# Designing a minibinder for a DUF6431 protein

The target is a DUF6431 domain-containing protein from Bacillota.

Target sequence: MIIAKFIKNITEYNKLGKANIFPCKYGCTKCGYMGRLHRHGFYTRNVITRSSSYRIYILRIKCPSCGKTHSLLPSFLIPYYQYSFDAIFLCLYYSYVLEYSYNKIVSRFKELNTQSYFSISNIYSFRKRMSKVTPVTNSFFAHFDEYYYDMHNPEAKRIIEKIKTFIDSNEDFNKSYFIKMPKPFFSKP

Starting binder sequence: SESIYENVSEDDLDFAEDLLDEFEDSSESEEAIRAILRSRFRKKFGDKKDKLIAVFVDQILEFLQ

This is the structural model for those sequences.
């Protein structure tokens, strides 16, 4: 699986469908081949943003050296989550930084999208994952400045605040994390 | 609702992505690249796909920024 930096938002991505083009120089994460990976068909995936739901095409690409096929995921996605990066992050920001009650968080998601099925169960799941990945996510920030690195017991609130600062500087956090770290952001251990 | 985008061929996509790769390290101005891309797509597709050509040119230029 490869995370692609994608400068289009999900609405534009969905509108273009199969007409989306990609730089195909991502390198094979299995064998290390650094040349062009070739188009190998599509599959569809459900995505739930803070404002809408989509069923989008995901490109598969194939390494000509080892034959491994990879899903080419736009950076607004997190692998294996139907909720987009920005939806998950908004939930975590409401919960850890603004300290909203879970009922208030669900209400806010309904305000953004009246068709939302966002639930208290989703909040528990995302917080549990965030707690597990807080230490490794802290390690990502050591690549940029030791002032971002909490040497002892990093707290999820502080890590989410650092992610917020990263995003506010117009940086693609999800793609940057994929480049620097052994596993994608928010992945299961 | 986006049927013309749903029927894009693999050859069309490969051609567009090859052009993206060709210009990725280019020192040419954006205006020059746009003119070259439009010419290349019109030669490949003819005049019947002007909307698709515009879509591909815009996508390539966005990646080159």
């Amino acid at each position: 699986m490869i995370i692609a930096k994608f400068i289009k938002n999900i609405t534009e991505y969905n509108k273009l469908g199969k007409a989306n083009i990609f730089p195909c120089k991502y390198g094979c994460t299995k064998c290390g081949y650094m040349g062009r990976l070739h188009r190998h068909g599509f599959y569809t995936r459900n995505v739930i943003t803070r404002s809408s739901s989509y069923r989008i095409y995901i490109l598969r690409i194939k390494c000509p050296s080892c034959g491994k096929t990879h899903s080419l995921l736009p950076s607004f996605l997190i692998p294996y989550y139907q909720y987009s990066f920005d939806a998950i992050f908004l939930c975590l920001y409401y919960s850890y930084v603004l300290e909203y009650s879970y009922n208030k968080i669900v209400s806010r998601f309904k305000e953004l999208n009246t068709q939302s099925y966002f639930s208290i169960s989703n909040i528990y799941s995302f917080r549990k994952r965030m707690s597990k990945v807080t230490p490794v996510t802290n390690s990502f920030f050591a690549h940029f400045d030791e002032y971002y690195y909490d040497m002892h017991n990093p707290e999820a609130k502080r890590i989410i605040e650092k992610i917020k600062t990263f995003i506010d500087s117009n940086e693609d956090f999800n793609k940057s994390y994929f480049i620097k770290m052994p596993k994608p952001f928010f992945s299961k251990p | 609702s986006e049927s013309i985008y749903e029927n894009v061929s693999e050859d069309d996509l490969d051609f567009a992505e090859d052009l993206l790769d060709e210009f990725e390290d280019s020192s040419e101005s954006e205006e020059a690249i746009r003119a070259i891309l439009r010419s290349r797509f019109r030669k490949k597709f003819g005049d019947k796909k002007d909307k698709l050509i515009a879509v591909f040119v815009d996508q390539i230029l966005e990646f080159l920024q």

Every structure and binding outcome here is a computed prediction, and nothing has been measured.

## Trial 1

Q: Would Glu17→Leu, in helix 1, make the starting binder better?

A: Probably not; its predicted binding is worse. Glu17 forms salt bridges with the target's Arg36 and Arg39 and a hydrogen bond to the backbone of Phe22. Leucine can do neither and only grazes the surface. The binder's Glu10 and Asp14 pair with Arg39 instead, apparently without making up the loss. The starting design remains the baseline, the best design so far.

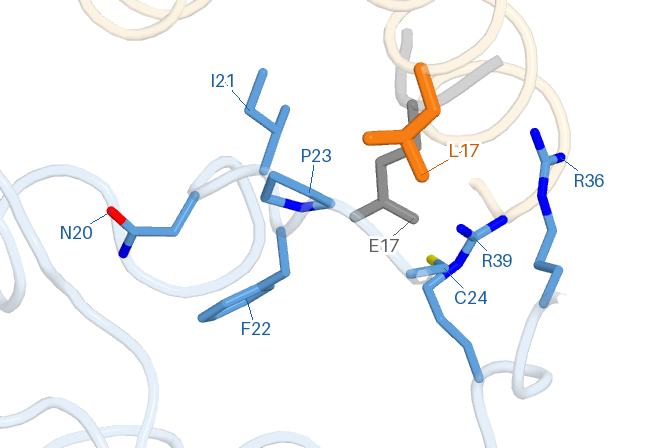
Glu17→Leu near target Phe22, Arg36 and Arg39, with the old side chain gray, the new one orange and the target's residues blue. In every panel, a dashed line is a polar contact in that particular model; the text counts only contacts that most of the models share.

## Trial 2

Q: If Glu6→Ile, in the binder's opening loop, were the only difference from the baseline, would binding remain the same?

A: Yes, it is predicted to stay about the same. Glu6 rests against target Tyr57 and hydrogen-bonds to it, whereas isoleucine finds no lasting partner. That contact therefore seems to contribute little. The baseline keeps Glu6.

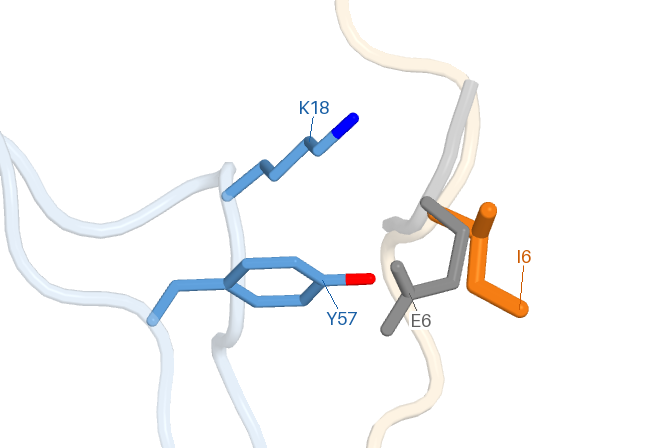
Glu6→Ile with target Lys18 and Tyr57.

## Trial 3

Q: Do Glu2→Leu and Val8→Arg in the loop, with Phe63→Leu in helix 3, bring about stronger binding than the baseline's?

A: No, predicted binding weakens greatly. In the baseline, Glu2 has no regular partner, Val8 touches target Ala19, and Phe63 lies over target Ile21 and Pro23. The variant cannot be placed reliably on the target, so its contacts are unknown. Losing the ring or adding a long, charged side chain could each hurt, but the effects cannot be separated. All three substitutions are dropped.

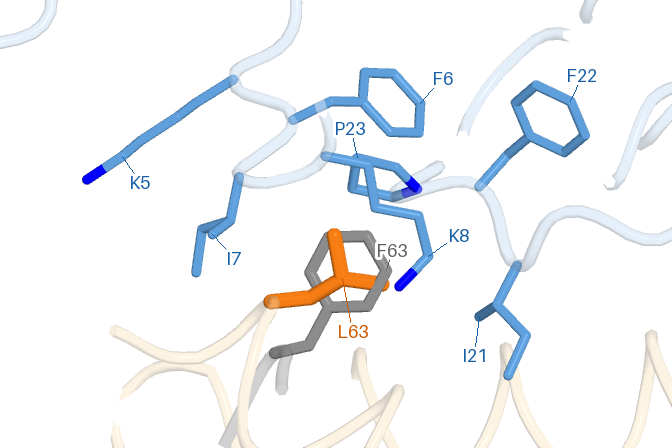
Phe63→Leu with target Ile7, Ile21 and Pro23.

## Trial 4

Q: With Val8→Ser in the loop and Glu62→Tyr and Phe63→Met in helix 3, does the binder become less sticky toward the target?

A: Yes, it is predicted to be less sticky. All three original residues touch nonpolar parts of the target: Val8 meets Ala19, Glu62 meets Ile7, and Phe63 meets Ile21 and Pro23. The modelled complex is again too uncertain to show what replaces these contacts, and no single substitution can be blamed. The baseline stands.

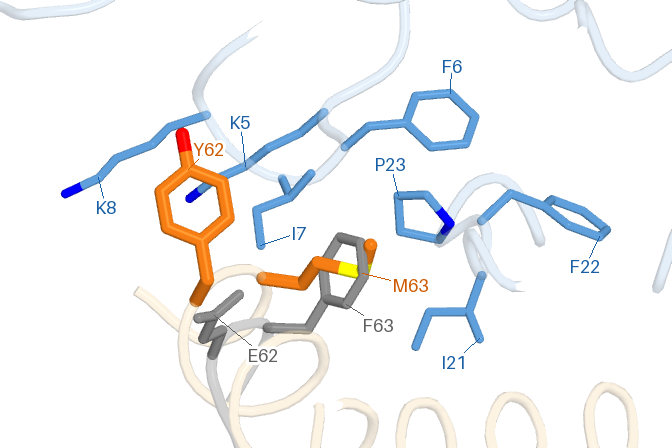
Phe63→Met and Glu62→Tyr with target Ile7, Lys8, Ile21 and Pro23.

## Trial 5

Q: Does binding survive Phe63→Tyr intact?

A: Yes, and it is predicted to improve. The ring keeps its place on target Ile21 and Pro23, also reaches Ile7, and now hydrogen-bonds to the Ile21 backbone. The binder's Ala16 comes against Ile21 too. The likely advantage is that tyrosine preserves the aromatic packing while its hydroxyl offers a partner to a polar backbone group. Tyr63 enters the baseline.

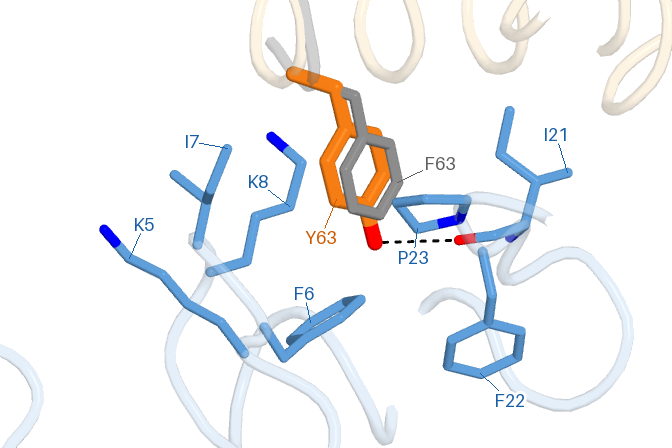
Phe63→Tyr with target Ile7, Ile21 and Pro23.

## Trial 6

Q: How would you characterise the impact of Glu24→Met, in helix 1, on the bound state?

A: The modelled bound state is stabilised. Glu24's salt bridge with target Lys25 disappears, and methionine only brushes target Pro23 and Cys24. Nearby, binder Asp21 gains a hydrogen bond to the Cys24 backbone, while binder Glu17 loses its packing against target Phe22. The new hydrogen bond may help, and exposed salt bridges are often worth little, but the contacts do not clearly explain the gain. Met24 is carried forward.

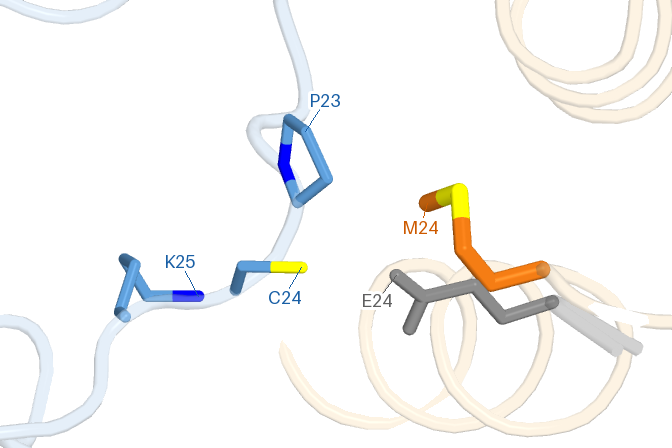
Glu24→Met with target Pro23, Cys24 and Lys25.

## Trial 7

Q: Would Ile60→Tyr, in helix 3, make the binder better?

A: Probably not; the prediction looks far worse. In the starting complex, Ile60 touches target Ile21, as do the binder's residues 56, 59 and 63. With tyrosine, no trustworthy bound arrangement emerges. A large ring with a polar tip may not fit in this crowded cluster. Ile60 stays.

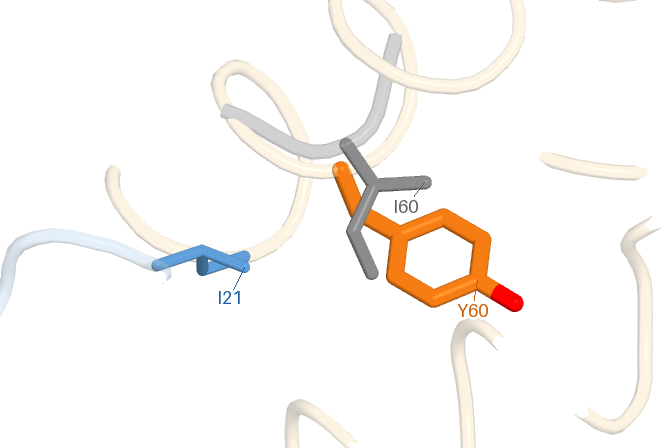
Ile60→Tyr with target Ile21.

## Trial 8

Q: If Asp21→Tyr, in binder helix 1, were the only difference from the baseline, would binding remain the same?

A: No, it is predicted to decrease sharply. Asp21 hydrogen-bonds to the target's Cys24 backbone and to Tyr26. Tyrosine bonds to the backbone of target Cys24 and Lys25 and leans on Arg36, and further packing appears elsewhere. More contact is evidently not enough. Losing the Tyr26 bond, or a negative charge beside Lys25 and Arg36, may outweigh it. The baseline keeps Asp21.

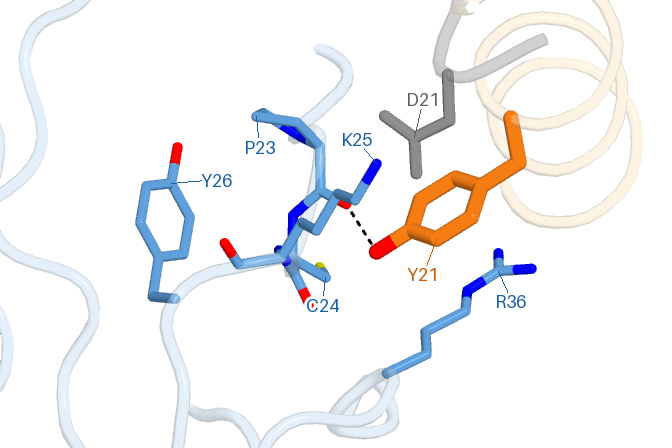
Asp21→Tyr with target Cys24, Lys25, Tyr26 and Arg36.

## Trial 9

Q: Does Leu13→Tyr, in helix 1, bring about stronger binding than the baseline's?

A: No, computed binding is much weaker. Leu13 sits against target Ala19 and Arg39. Tyrosine keeps both contacts and also touches target Lys18, hydrogen-bonding to its backbone. These contacts do not account for the loss, though the bulkier ring may be costly to accommodate. The substitution is discarded.

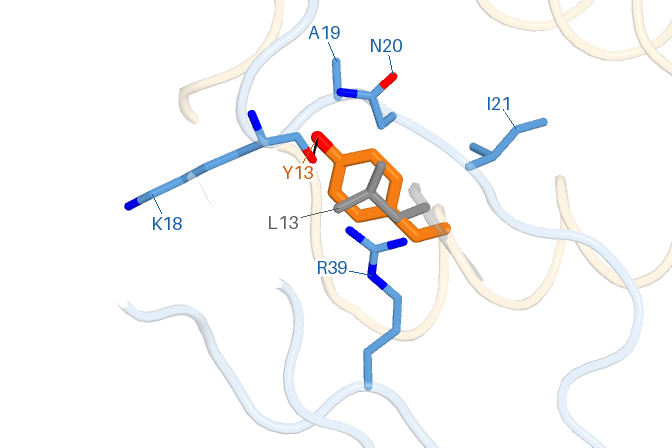
Leu13→Tyr with target Lys18, Ala19 and Arg39.

## Trial 10

Q: With Asp21→Glu in helix 1 and Asp58→Glu and Glu62→Asp in helix 3, does the binder become less sticky?

A: No, it is expected to be about equally sticky. Glu21 keeps the hydrogen bond to target Tyr26 but loses the one to Cys24, and position 58 has no steady partner in either form. Asp62 still touches target Ile7, giving up both a salt bridge with Lys8 and a close approach to the target's like-charged Glu12. Binder Asp14 gains a salt bridge with target Arg36. With every charge preserved, small gains and losses may cancel. None of the three is kept.

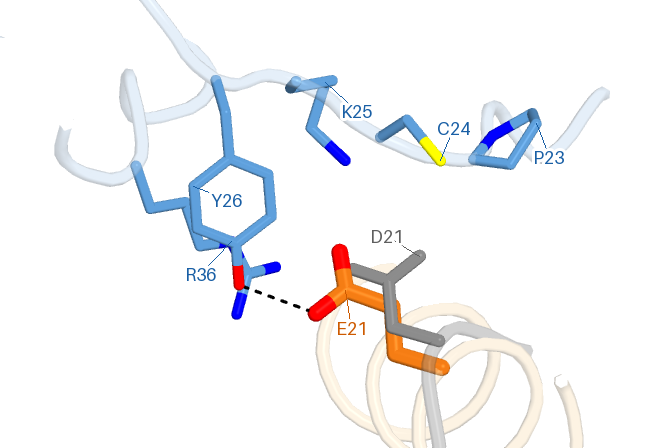
Asp21→Glu with target Cys24, Tyr26 and Arg36.

## Trial 11

Q: Does binding survive Gln59→His, in helix 3, intact?

A: No, it weakens severely in the prediction. Gln59 fits among target Lys8, Leu16 and Ile21 and hydrogen-bonds to the backbone of Ala19 and Ile21. Histidine still touches Leu16 and Ile21 but makes neither bond. Glutamine's amide offers a donor and an acceptor on a flexible arm, in a geometry the ring probably cannot match. Gln59 remains.

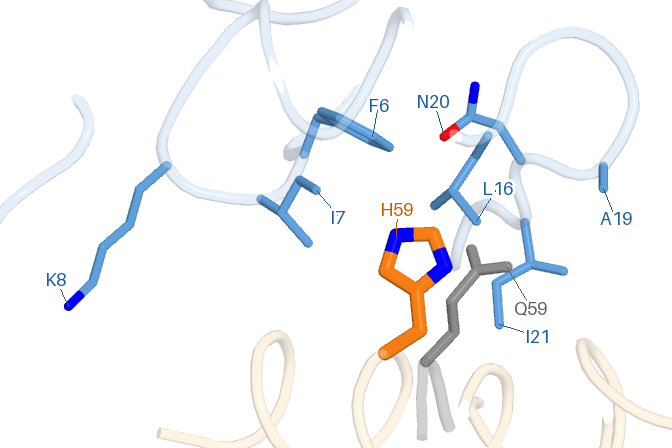
Gln59→His with target Lys8, Leu16, Ala19 and Ile21.

## Trial 12

Q: How would you characterise the impact of Tyr5→Trp, in the binder's loop, on the bound state?

A: The modelled bound state is essentially unaltered. Either ring lies against target Leu16 and Ala19, suggesting that tyrosine already covers this small nonpolar patch adequately. The baseline retains Tyr5.

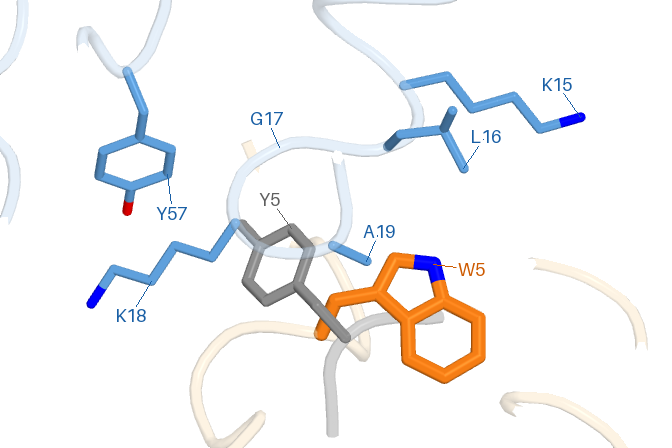
Tyr5→Trp with target Leu16 and Ala19.

## Trial 13

Q: Would Val8→Ile in the loop, with Leu13→Arg and Ala16→Leu in helix 1, make the binder better?

A: Probably not; predicted binding is far worse. In the baseline, Val8 touches target Ala19, Leu13 touches target Ala19 and Arg39, and Ala16 touches target Ile21. The variant has no dependable placement. All three side chains grow, and Arg13 could bring a positive charge close to Arg39, so crowding and repulsion are both plausible, though neither is isolated. The baseline is unchanged.

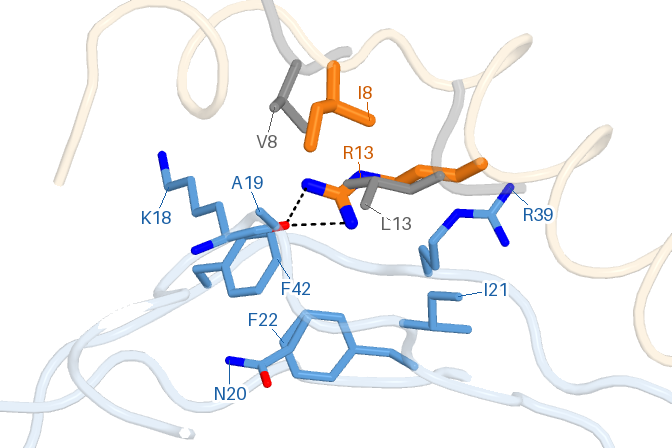
Leu13→Arg and Val8→Ile with target Ala19, Ile21 and Arg39.

## Trial 14

Q: If Glu6→Asp in the loop, Leu13→Val in helix 1 and Glu31→Ala in helix 2 were the only differences from the baseline, would binding remain the same?

A: No, it is predicted to increase. Glu6 has no stable contact in this baseline, whereas Asp6 touches target Tyr57 and hydrogen-bonds to it. Val13 stays against target Arg39 but leaves Ala19, and position 31 has no lasting contact before or after. Binder Val8 now reaches target Lys18, while binder Ala16 parts from target Ile21. A smaller residue at 13 might let the loop settle closer, but no single substitution can take the credit. All three join the baseline.

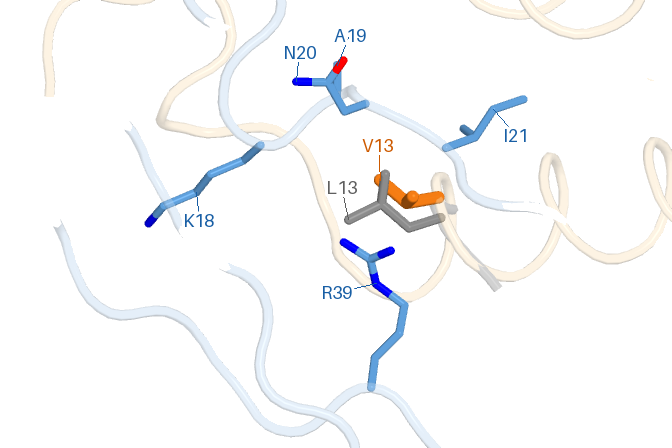
Leu13→Val with target Lys18, Ala19 and Arg39.

## Trial 15

Q: Does Phe56→Trp, in helix 3, bring about stronger binding than the baseline's?

A: No, predicted binding falls steeply. Phe56 covers target Ala19 and Ile21. Tryptophan keeps Ile21 but trades packing against Ala19 for a hydrogen bond to its backbone. Although some contacts appear elsewhere, binder Asp6 and Val8 lose target Tyr57 and Lys18, respectively. The larger ring may change how the binder sits and displace its loop. Phe56 is retained.

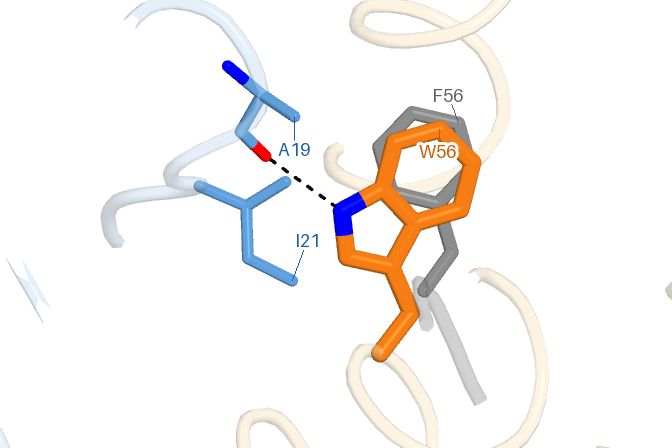
Phe56→Trp with target Ala19 and Ile21.

## Trial 16

Q: With Gln59→Tyr, does the binder become less sticky toward the target?

A: Yes, it is predicted to be much less sticky. Tyrosine keeps glutamine's contacts with target Lys8, Leu16 and Ile21, adds Ile7 and Asn20, and hydrogen-bonds to Asn20. However, the bonds to the target backbone at Ala19 and Ile21 vanish, as do the loop's contacts with target Tyr57 and Lys18. Histidine loses the same backbone bonds, which makes their loss the likeliest shared cause. The baseline keeps Gln59.

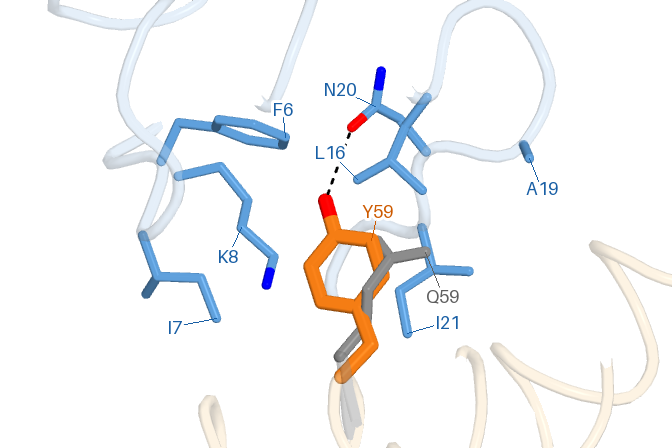
Gln59→Tyr with target Ile7, Ala19, Asn20 and Ile21.

## What this target wants from a binder

The best design comes from trial 14 and carries Glu6→Asp, Leu13→Val, Glu24→Met, Glu31→Ala and Phe63→Tyr. Its interface is modelled with confidence, and its predicted binding is far better than the starting design's.

Final binder sequence: SESIYDNVSEDDVDFAEDLLDEFMDSSESEAAIRAILRSRFRKKFGDKKDKLIAVFVDQILEYLQ

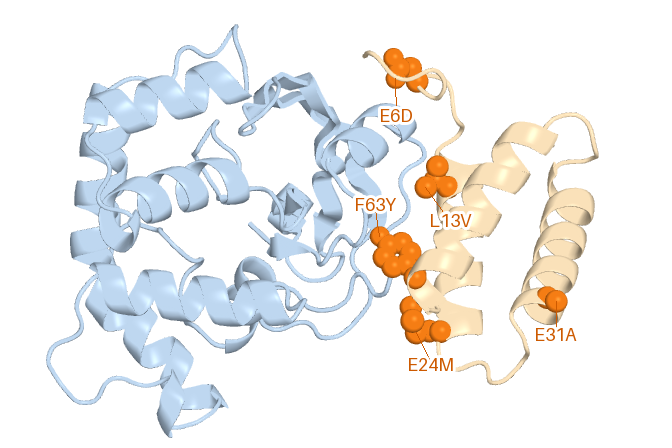
The final complex, with the target pale blue, the binder pale orange and the side chains that differ from the start as orange spheres.

The predictions favor a binder that surrounds target Ile21 and hydrogen-bonds to the target backbone between Ala19 and Cys24. In binder helix 3, that means phenylalanine at 56 for nonpolar packing, glutamine at 59 for its backbone bonds, and tyrosine at 63 for both kinds of contact. Isoleucine is preferred to tyrosine at 60.

In binder helix 1, they favor glutamate at 17, facing target Lys25, Arg36 and Arg39, and an acidic residue at 21. Asp18 and Leu20 also meet the target, though neither is varied. Methionine is preferred to glutamate at 24 despite making little contact, and a compact aliphatic side chain appears to suit 13. The binder's loop is more forgiving, accepting tyrosine or tryptophan at 5 and an acidic or nonpolar residue at 6.

The predictions argue against removing the negative charge at binder positions 17 or 21, replacing the amide at 59 with a ring, or adding bulk at 13, 56 or 60. Here, a larger side chain can make additional contacts and still leave predicted binding much weaker.